A phenylalanine on a loop beside a helix is the most distinctive residue of this site on the acyl carrier protein of Ilumatobacter sp. The binder is a nanobody, numbered sequentially along its chain rather than by an antibody scheme. All structures and outcomes here are computed, and none has been checked by experiment.

Target: MDADALRAELRSFIATNFLFADVSSVDDEASLLTSGVIDSTGAMELISHLEELLGTSFPDDALVADNFDSVDKMLAFATPFLQ

Starting nanobody: QVQLQESGGGLVQAGGSLRLSCAASGSTFGIQLMGWYRQAPGKLRELVAAITIGGRIKYADSVKGRFTISRDNAKNTVYLQMNSLKAEDTAVYYCNAVEPLGGEQIKYWGQGTQVTVSS

Predicted structure:
Amino acid sequence: MDADALRAELRSFIATNFLFADVSSVDDEASLLTSGVIDSTGAMELISHLEELLGTSFPDDALVADNFDSVDKMLAFATPFLQ
Amino acid sequence: QVQLQESGGGLVQAGGSLRLSCAASGSTFGIQLMGWYRQAPGKLRELVAAITIGGRIKYADSVKGRFTISRDNAKNTVYLQMNSLKAEDTAVYYCNAVEPLGGEQIKYWGQGTQVTVSS
Repeated sequence: MDADALRAELRSFIATNFLFADVSSVDDEASLLTSGVIDSTGAMELISHLEELLGTSFPDDALVADNFDSVDKMLAFATPFLQ
Repeated sequence: QVQLQESGGGLVQAGGSLRLSCAASGSTFGIQLMGWYRQAPGKLRELVAAITIGGRIKYADSVKGRFTISRDNAKNTVYLQMNSLKAEDTAVYYCNAVEPLGGEQIKYWGQGTQVTVSS
């Protein structure tokens, strides 16, 4: 999976499961937590989905807002896992 | 191609109840989101309620506390329990389903079922 494919998957997941809206409504830079799009349960769902897409499990110390609080941050965090 | 079969509409007195059903068939990639929209004459179609395969729910403010959405994932069927119906709930109700494909959203619509609330 390349970075463009991962971005598209994350945008679709967020739009469908948290925004109840089109992928066009996703702002890749916007904070998901501060905007109220996701809560702590939603963040764990999103992290689990990212783990499934990448075929890995993240260490507990990586589970911080700076790594997952936007589409852009998740892509930056996920880059070392891409093939 | 996903096909949606709605049922349960009709004529009901104000204060009464109806239960809508919508069964989806033909899904290849799994249906992530199902829901109900409605359209009254001269108005735009509006969301009533939606539910994800994981159980996350959204309601329009106008129906909160009166309507309950639920879903049977094994049957790909969504239900809308409508209690305390008001004249302003009169509309055609459309089932909606969203199927993911490669970062895209494929959206499907039912033919609609009429709900009429008499005073």

That phenylalanine is the target's F20, and the starting nanobody surrounds it with L33 from CDR1 and A50, T52, R56 and K58 from CDR2. CDR3 lies along the target's helix around T16 and reaches loop residues A21 and D22. Each step makes replacements in the template, meaning the best design so far, and is compared with it.

## Step 1: R56Y

What happens when the binder's R56, in CDR2, becomes tyrosine?

Prediction: R56Y ranks far worse. The arginine lies against the target's F18 and F20 and forms a salt bridge with E45. Tyrosine cannot supply that positive charge, which may matter, but the variant has no reliable placement on the target to inspect. The starting design remains the template.

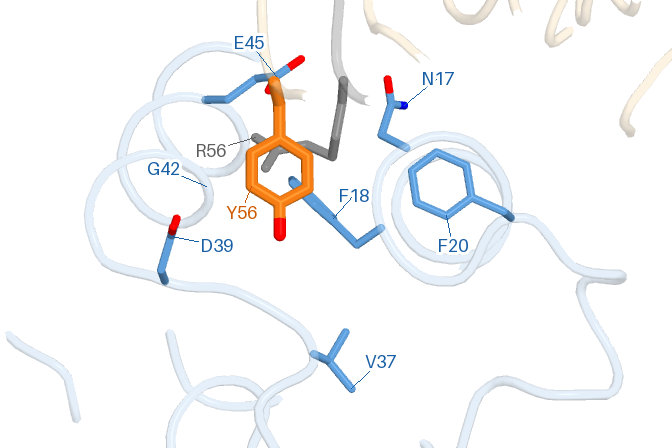
R56Y is shown near the target's N17, F18, F20 and E45, with the old side chain gray, the new one orange and target residues blue. The close-ups each come from a single predicted structure, whose polar contacts are dashed; the text counts only contacts that most of the models share.

## Step 2: E99R and G102R

How does the design fare with two arginines in CDR3?

Prediction: Together, E99R and G102R are predicted to boost binding greatly. Neither residue at 99 holds a lasting contact with the target. G102 only grazes the target's E9, whereas R102 hydrogen-bonds to it through the backbone. The binder's Q32, V98 and P100 gain packing against the target's N17, T16 and S12 respectively, although K107 loses its salt bridge with D22.

Added positive charge may suit this acidic target, and the loop may sit better along the helix, but neither replacement can be credited alone. Both enter the template.

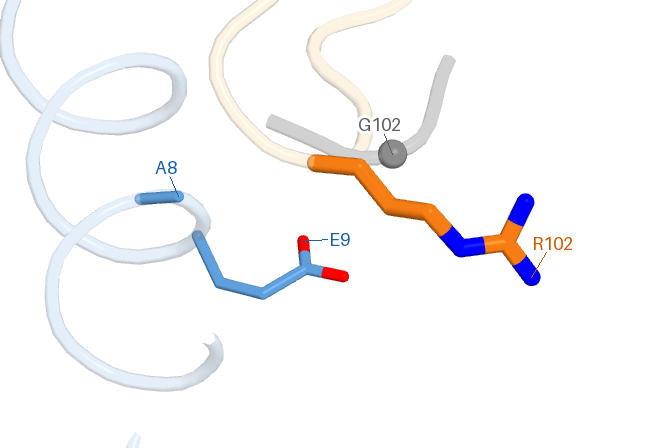
G102R is shown with the target's A8 and E9.

## Step 3: L33I

Can isoleucine stand in for the binder's L33 in CDR1?

Prediction: L33I is expected to hurt badly. Leucine nestles against the target's T16 and F20, while the isoleucine variant yields no trustworthy complex. Isoleucine is just as hydrophobic but branches closer to the backbone, so shape is the likely problem. L33 stays.

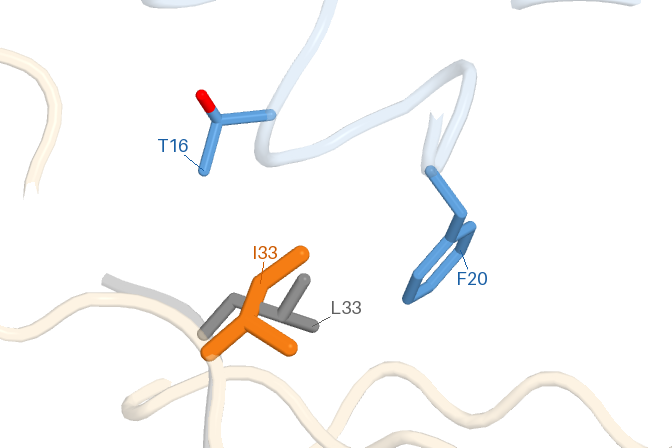
L33I is shown with the target's T16 and F20.

## Step 4: R56L and L101M

What follows from leucine at 56 and methionine at 101 in CDR3?

Prediction: The effect of R56L with L101M is strongly negative. In the current template, R56 also hydrogen-bonds to the backbone of the target's N17. Leucine keeps the packing on F18 and F20 but loses that bond and the E45 salt bridge. M101, like L101, only brushes E9 and S12, and the binder's G103 loses a backbone hydrogen bond to S12. The contacts point toward position 56 without proving it responsible. Neither replacement is kept.

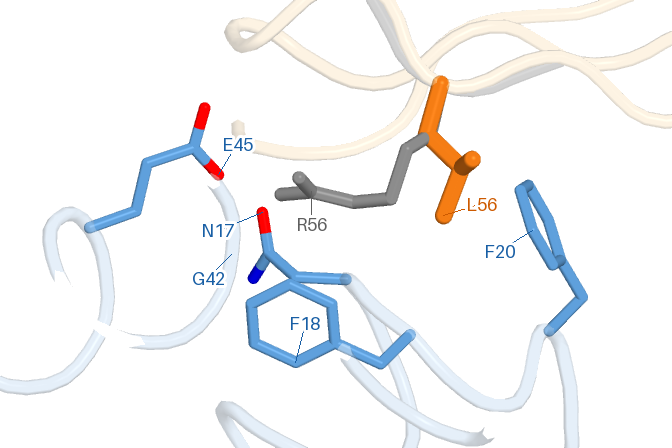
R56L is shown with the target's N17, F18, F20 and E45.

## Step 5: R56K and Q105T

What do lysine at 56 and threonine at 105 in CDR3 do?

Prediction: With R56K and Q105T, the nanobody is predicted to bind much worse. Lysine still rests on the target's F18 and F20, yet despite its charge it bonds with neither E45 nor N17. Q105 hydrogen-bonds to the target's T16 and the backbone of A21 and V23, and packs against D22 and V23. The shorter threonine trades all this for a hydrogen bond to D22.

The binder's K107 regains its salt bridge, but R102 and G103 lose backbone bonds to E9 and S12. Either replacement could be costly, and both are dropped.

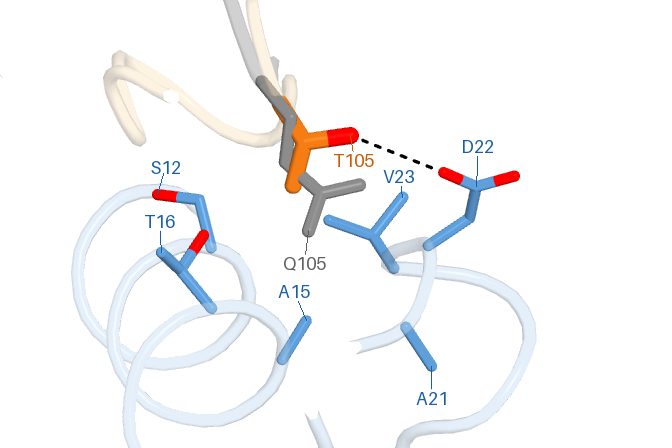
Q105T is shown with the target's T16, A21, D22 and V23.

## Step 6: R56D and E104W

How do aspartate at 56 and tryptophan at 104 in CDR3 fare?

Prediction: R56D with E104W ranks far worse. No dependable binding geometry emerges. Aspartate would put a negative charge near the target's E45, and tryptophan adds bulk where E104 only skims S12. Repulsion is plausible, but the two effects cannot be separated. The template stands.

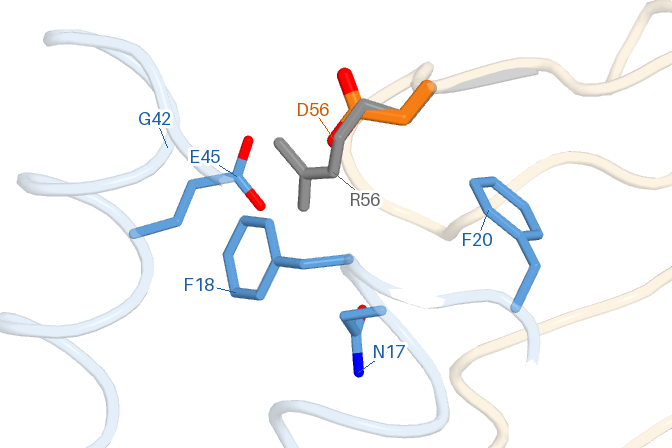
R56D, laid onto the earlier design's pose, is shown with the target's N17, F18, F20 and E45.

## Step 7: R56I

What does isoleucine alone do at position 56?

Prediction: R56I is predicted to diminish binding sharply. The variant has no convincing placement, so its contacts are unknown. A hydrophobic side chain might suit the target's F18 and F20, but it cannot reproduce arginine's bonds to N17 and E45. R56 is retained.

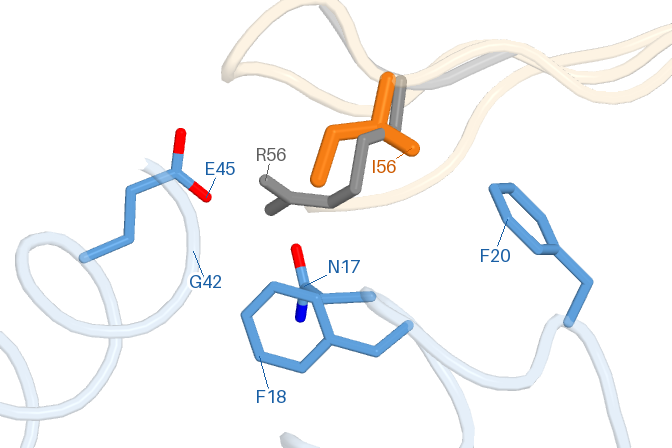
R56I is shown with the target's N17, F18, F20 and E45.

## Step 8: L33Y and R56H

What happens with rings at both 33 and 56?

Prediction: L33Y with R56H is expected to hurt a great deal. Both original residues touch the target's F20, and without them the modelled complex is unreliable. Tyrosine may crowd the space leucine fills, while histidine is shorter than arginine and mostly uncharged. Neither is tested alone, and neither is carried forward.

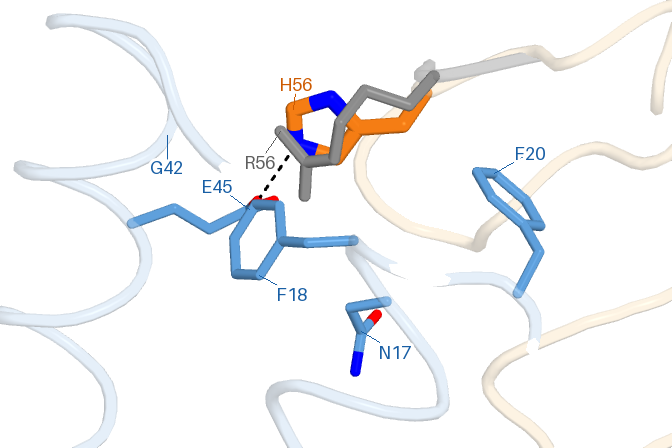
R56H is shown with the target's N17, F18, F20 and E45.

## Step 9: P100I

How does isoleucine compare with the binder's P100 in CDR3?

Prediction: P100I is predicted to bind better. Proline sits against the target's S12, F13 and T16, and isoleucine keeps the S12 and F13 contacts. The binder's Q32 moves from packing on N17 to hydrogen-bonding with it. G103 takes over from R102 in making a backbone hydrogen bond to E9, and gives up one to A8.

Removing proline's ring may let the loop settle differently while keeping a hydrophobic group on F13. P100I joins the template.

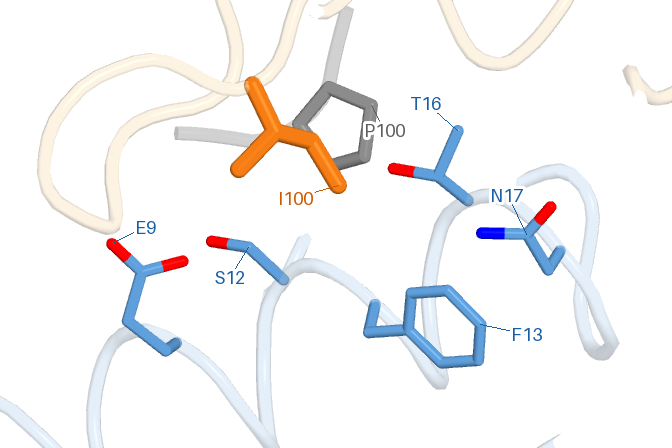
P100I is shown with the target's S12, F13, T16 and N17.

## Step 10: R56G

What if position 56 has no side chain?

Prediction: R56G ranks much worse. Glycine makes only faint contact with the target's F20, and the interactions with N17, F18 and E45 disappear. Losing the side chain probably explains this, though glycine may also loosen CDR2. The template is unchanged.

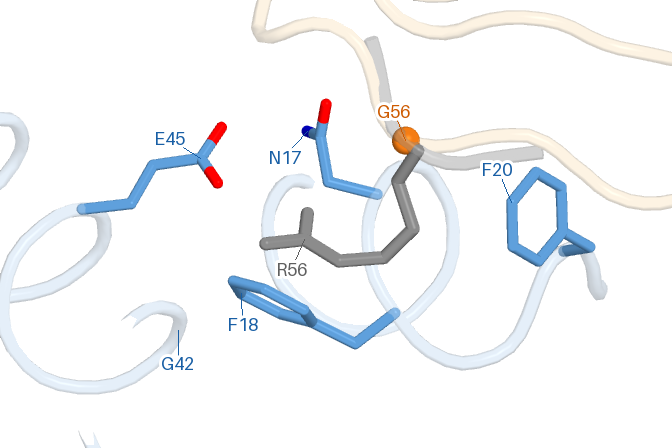
R56G is shown with the target's N17, F18, F20 and E45.

## Step 11: Q32L and I100L

What do leucines at 32 in CDR1 and 100 in CDR3 bring?

Prediction: Q32L with I100L leaves predicted binding about the same. L32 exchanges a hydrogen bond to the target's N17 for packing on F13, T16 and N17. L100 keeps S12 and F13 and adds T16. Meanwhile the binder's R56 packs against N17 instead of bonding to its backbone and leaves F20, and G103 loses its bond to S12. Extra packing may roughly offset these losses. The template keeps Q32 and I100.

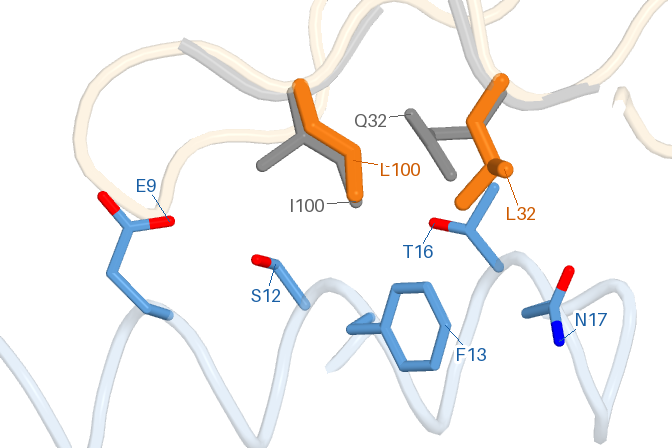
I100L and Q32L are shown with the target's S12, F13, T16 and N17.

## Step 12: T52P

What is the effect of proline at the binder's T52 in CDR2?

Prediction: The effect of T52P is strongly negative. Proline touches the target's N17 and F20 just as threonine does, but its neighbors change. The binder's R56 loses its N17 backbone bond and its packing on F18 and F20. It gains a salt bridge with D39, and G54 gains a backbone bond to N17. Proline probably reshapes CDR2 and draws the arginine off the aromatic rings. T52 stays.

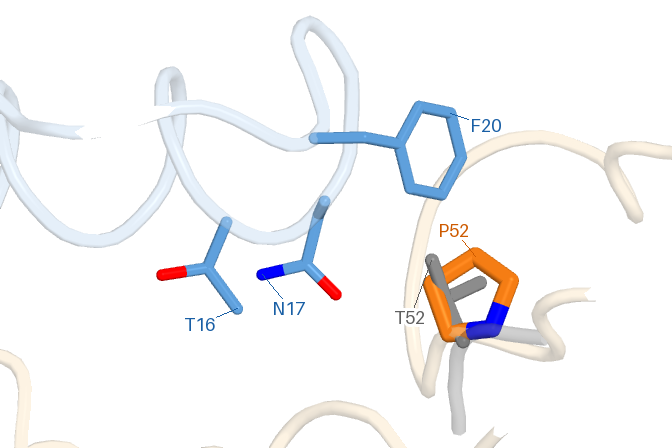
T52P is shown with the target's T16, N17 and F20.

## Step 13: R56A

How does alanine perform at position 56?

Prediction: R56A is predicted to bind far worse. Like glycine, it scarcely meets the target's F20 and loses N17, F18 and E45. Alanine restrains the backbone more than glycine does, so the shared result points to the missing side chain rather than flexibility. It is not kept.

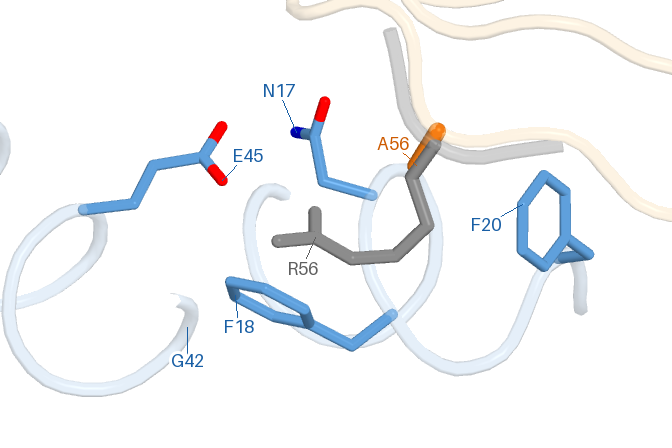
R56A is shown with the target's N17, F18, F20 and E45.

## Step 14: I100L and G103D

What happens when CDR3 takes leucine at 100 and aspartate at 103?

Prediction: I100L with G103D is expected to hurt severely. L100 again adds contact with the target's T16. D103 rests against A8 but lacks glycine's backbone bonds to E9 and S12. The binder's R102 gains a salt bridge with E9, while Q32 loses its bond to N17.

L100 is tolerated alongside L32 in step 11, so G103D is the likelier cause, though it is not isolated. An acidic side chain near E9 may keep the backbone from approaching the helix. Both replacements are discarded.

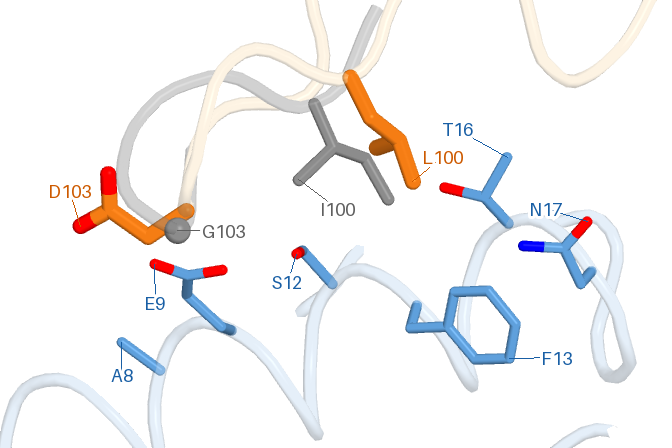
I100L and G103D are shown with the target's A8, E9, S12, F13 and T16.

## Step 15: Q105S

Can serine take the place of the binder's Q105?

Prediction: Q105S is predicted to diminish binding greatly. Serine only grazes the target's S12 and T16, giving up glutamine's hydrogen bonds to T16, A21 and V23 and its packing on D22 and V23. The binder's I100 also leaves F13. Like threonine in step 5, serine seems too short to span the target's helix and loop. Q105 remains.

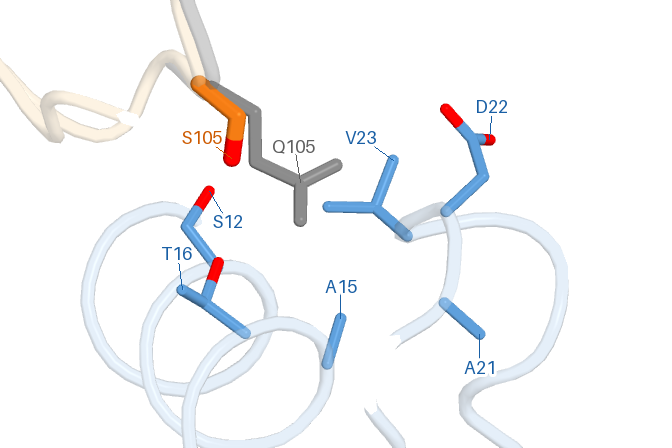
Q105S is shown with the target's S12, T16, A21, D22 and V23.

## Step 16: R56F

How does phenylalanine fare at position 56?

Prediction: R56F ranks far worse. The ring lies against the target's F18, T41 and E45, but loses F20 and can form neither the salt bridge nor the N17 hydrogen bond. Aromatic packing appears to be a poor substitute for these interactions. The template keeps arginine.

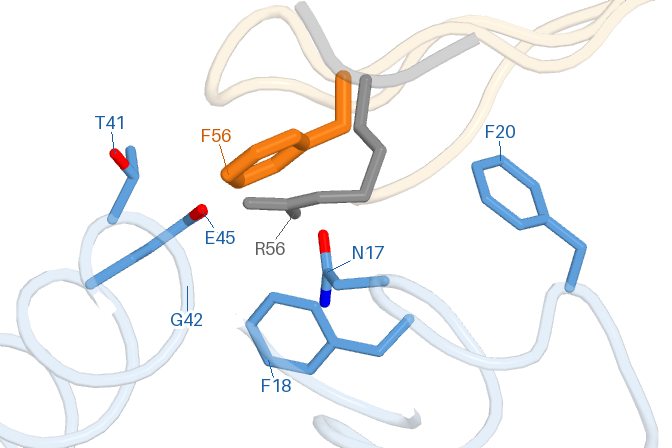
R56F is shown with the target's F18, F20, T41 and E45.

## Step 17: R56Q

What does glutamine do at position 56?

Prediction: R56Q is predicted to bind worse, though by less than the other variants here. It stays in light contact with the target's N17, F18, F20 and E45, without arginine's bonds or close packing. A flexible polar side chain may fit this spot while lacking the reach and charge to engage it. R56 stays.

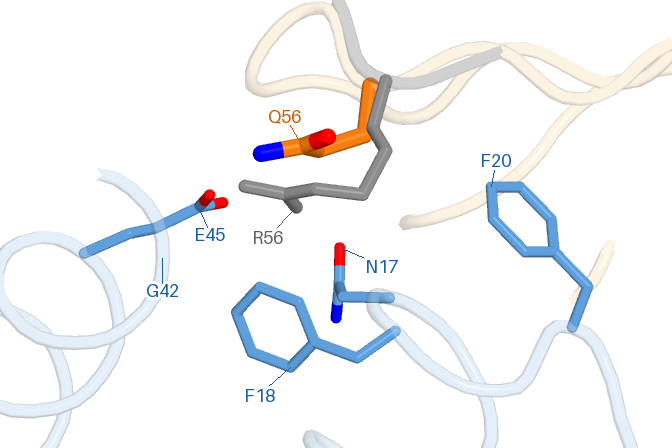
R56Q is shown with the target's N17, F18, F20 and E45.

## What the predictions favor

The best design carries E99R, P100I and G102R and ranks far better than the start. Its modelled interface is confident and includes the salt bridge from the binder's K107 to the target's D22.

Final nanobody: QVQLQESGGGLVQAGGSLRLSCAASGSTFGIQLMGWYRQAPGKLRELVAAITIGGRIKYADSVKGRFTISRDNAKNTVYLQMNSLKAEDTAVYYCNAVRILRGEQIKYWGQGTQVTVSS

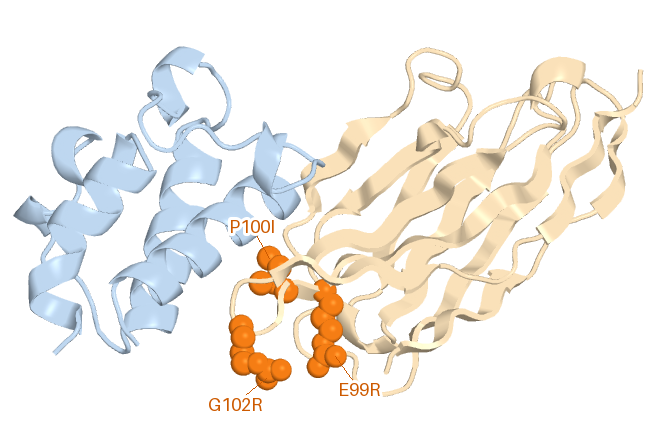
The whole final complex is shown with the target pale blue, the binder pale orange and side chains that differ from the start as orange spheres.

Around the target's F20, the predictions favor leucine at binder position 33, threonine at 52 and arginine at 56, with A50 and K58 adding packing. No tested substitute matches arginine, which combines contact with F18 and F20, a hydrogen bond to N17 and a salt bridge to E45.

Along the target's helix, they favor a hydrophobic side chain at binder position 100 against F13, and probably glycine at 103, whose backbone bonds to E9 and S12. Glutamine at 105 links the target's T16 to the A21 to V23 stretch. Arginines at 99 and 102 are favored as a pair, although neither side chain holds a steady contact in the final model. Position 32 accepts glutamine, or leucine when 100 is also leucine.

The predictions argue against replacing R56, putting isoleucine at 33 or proline at 52, shortening Q105 and, less certainly, placing an acidic side chain at 103.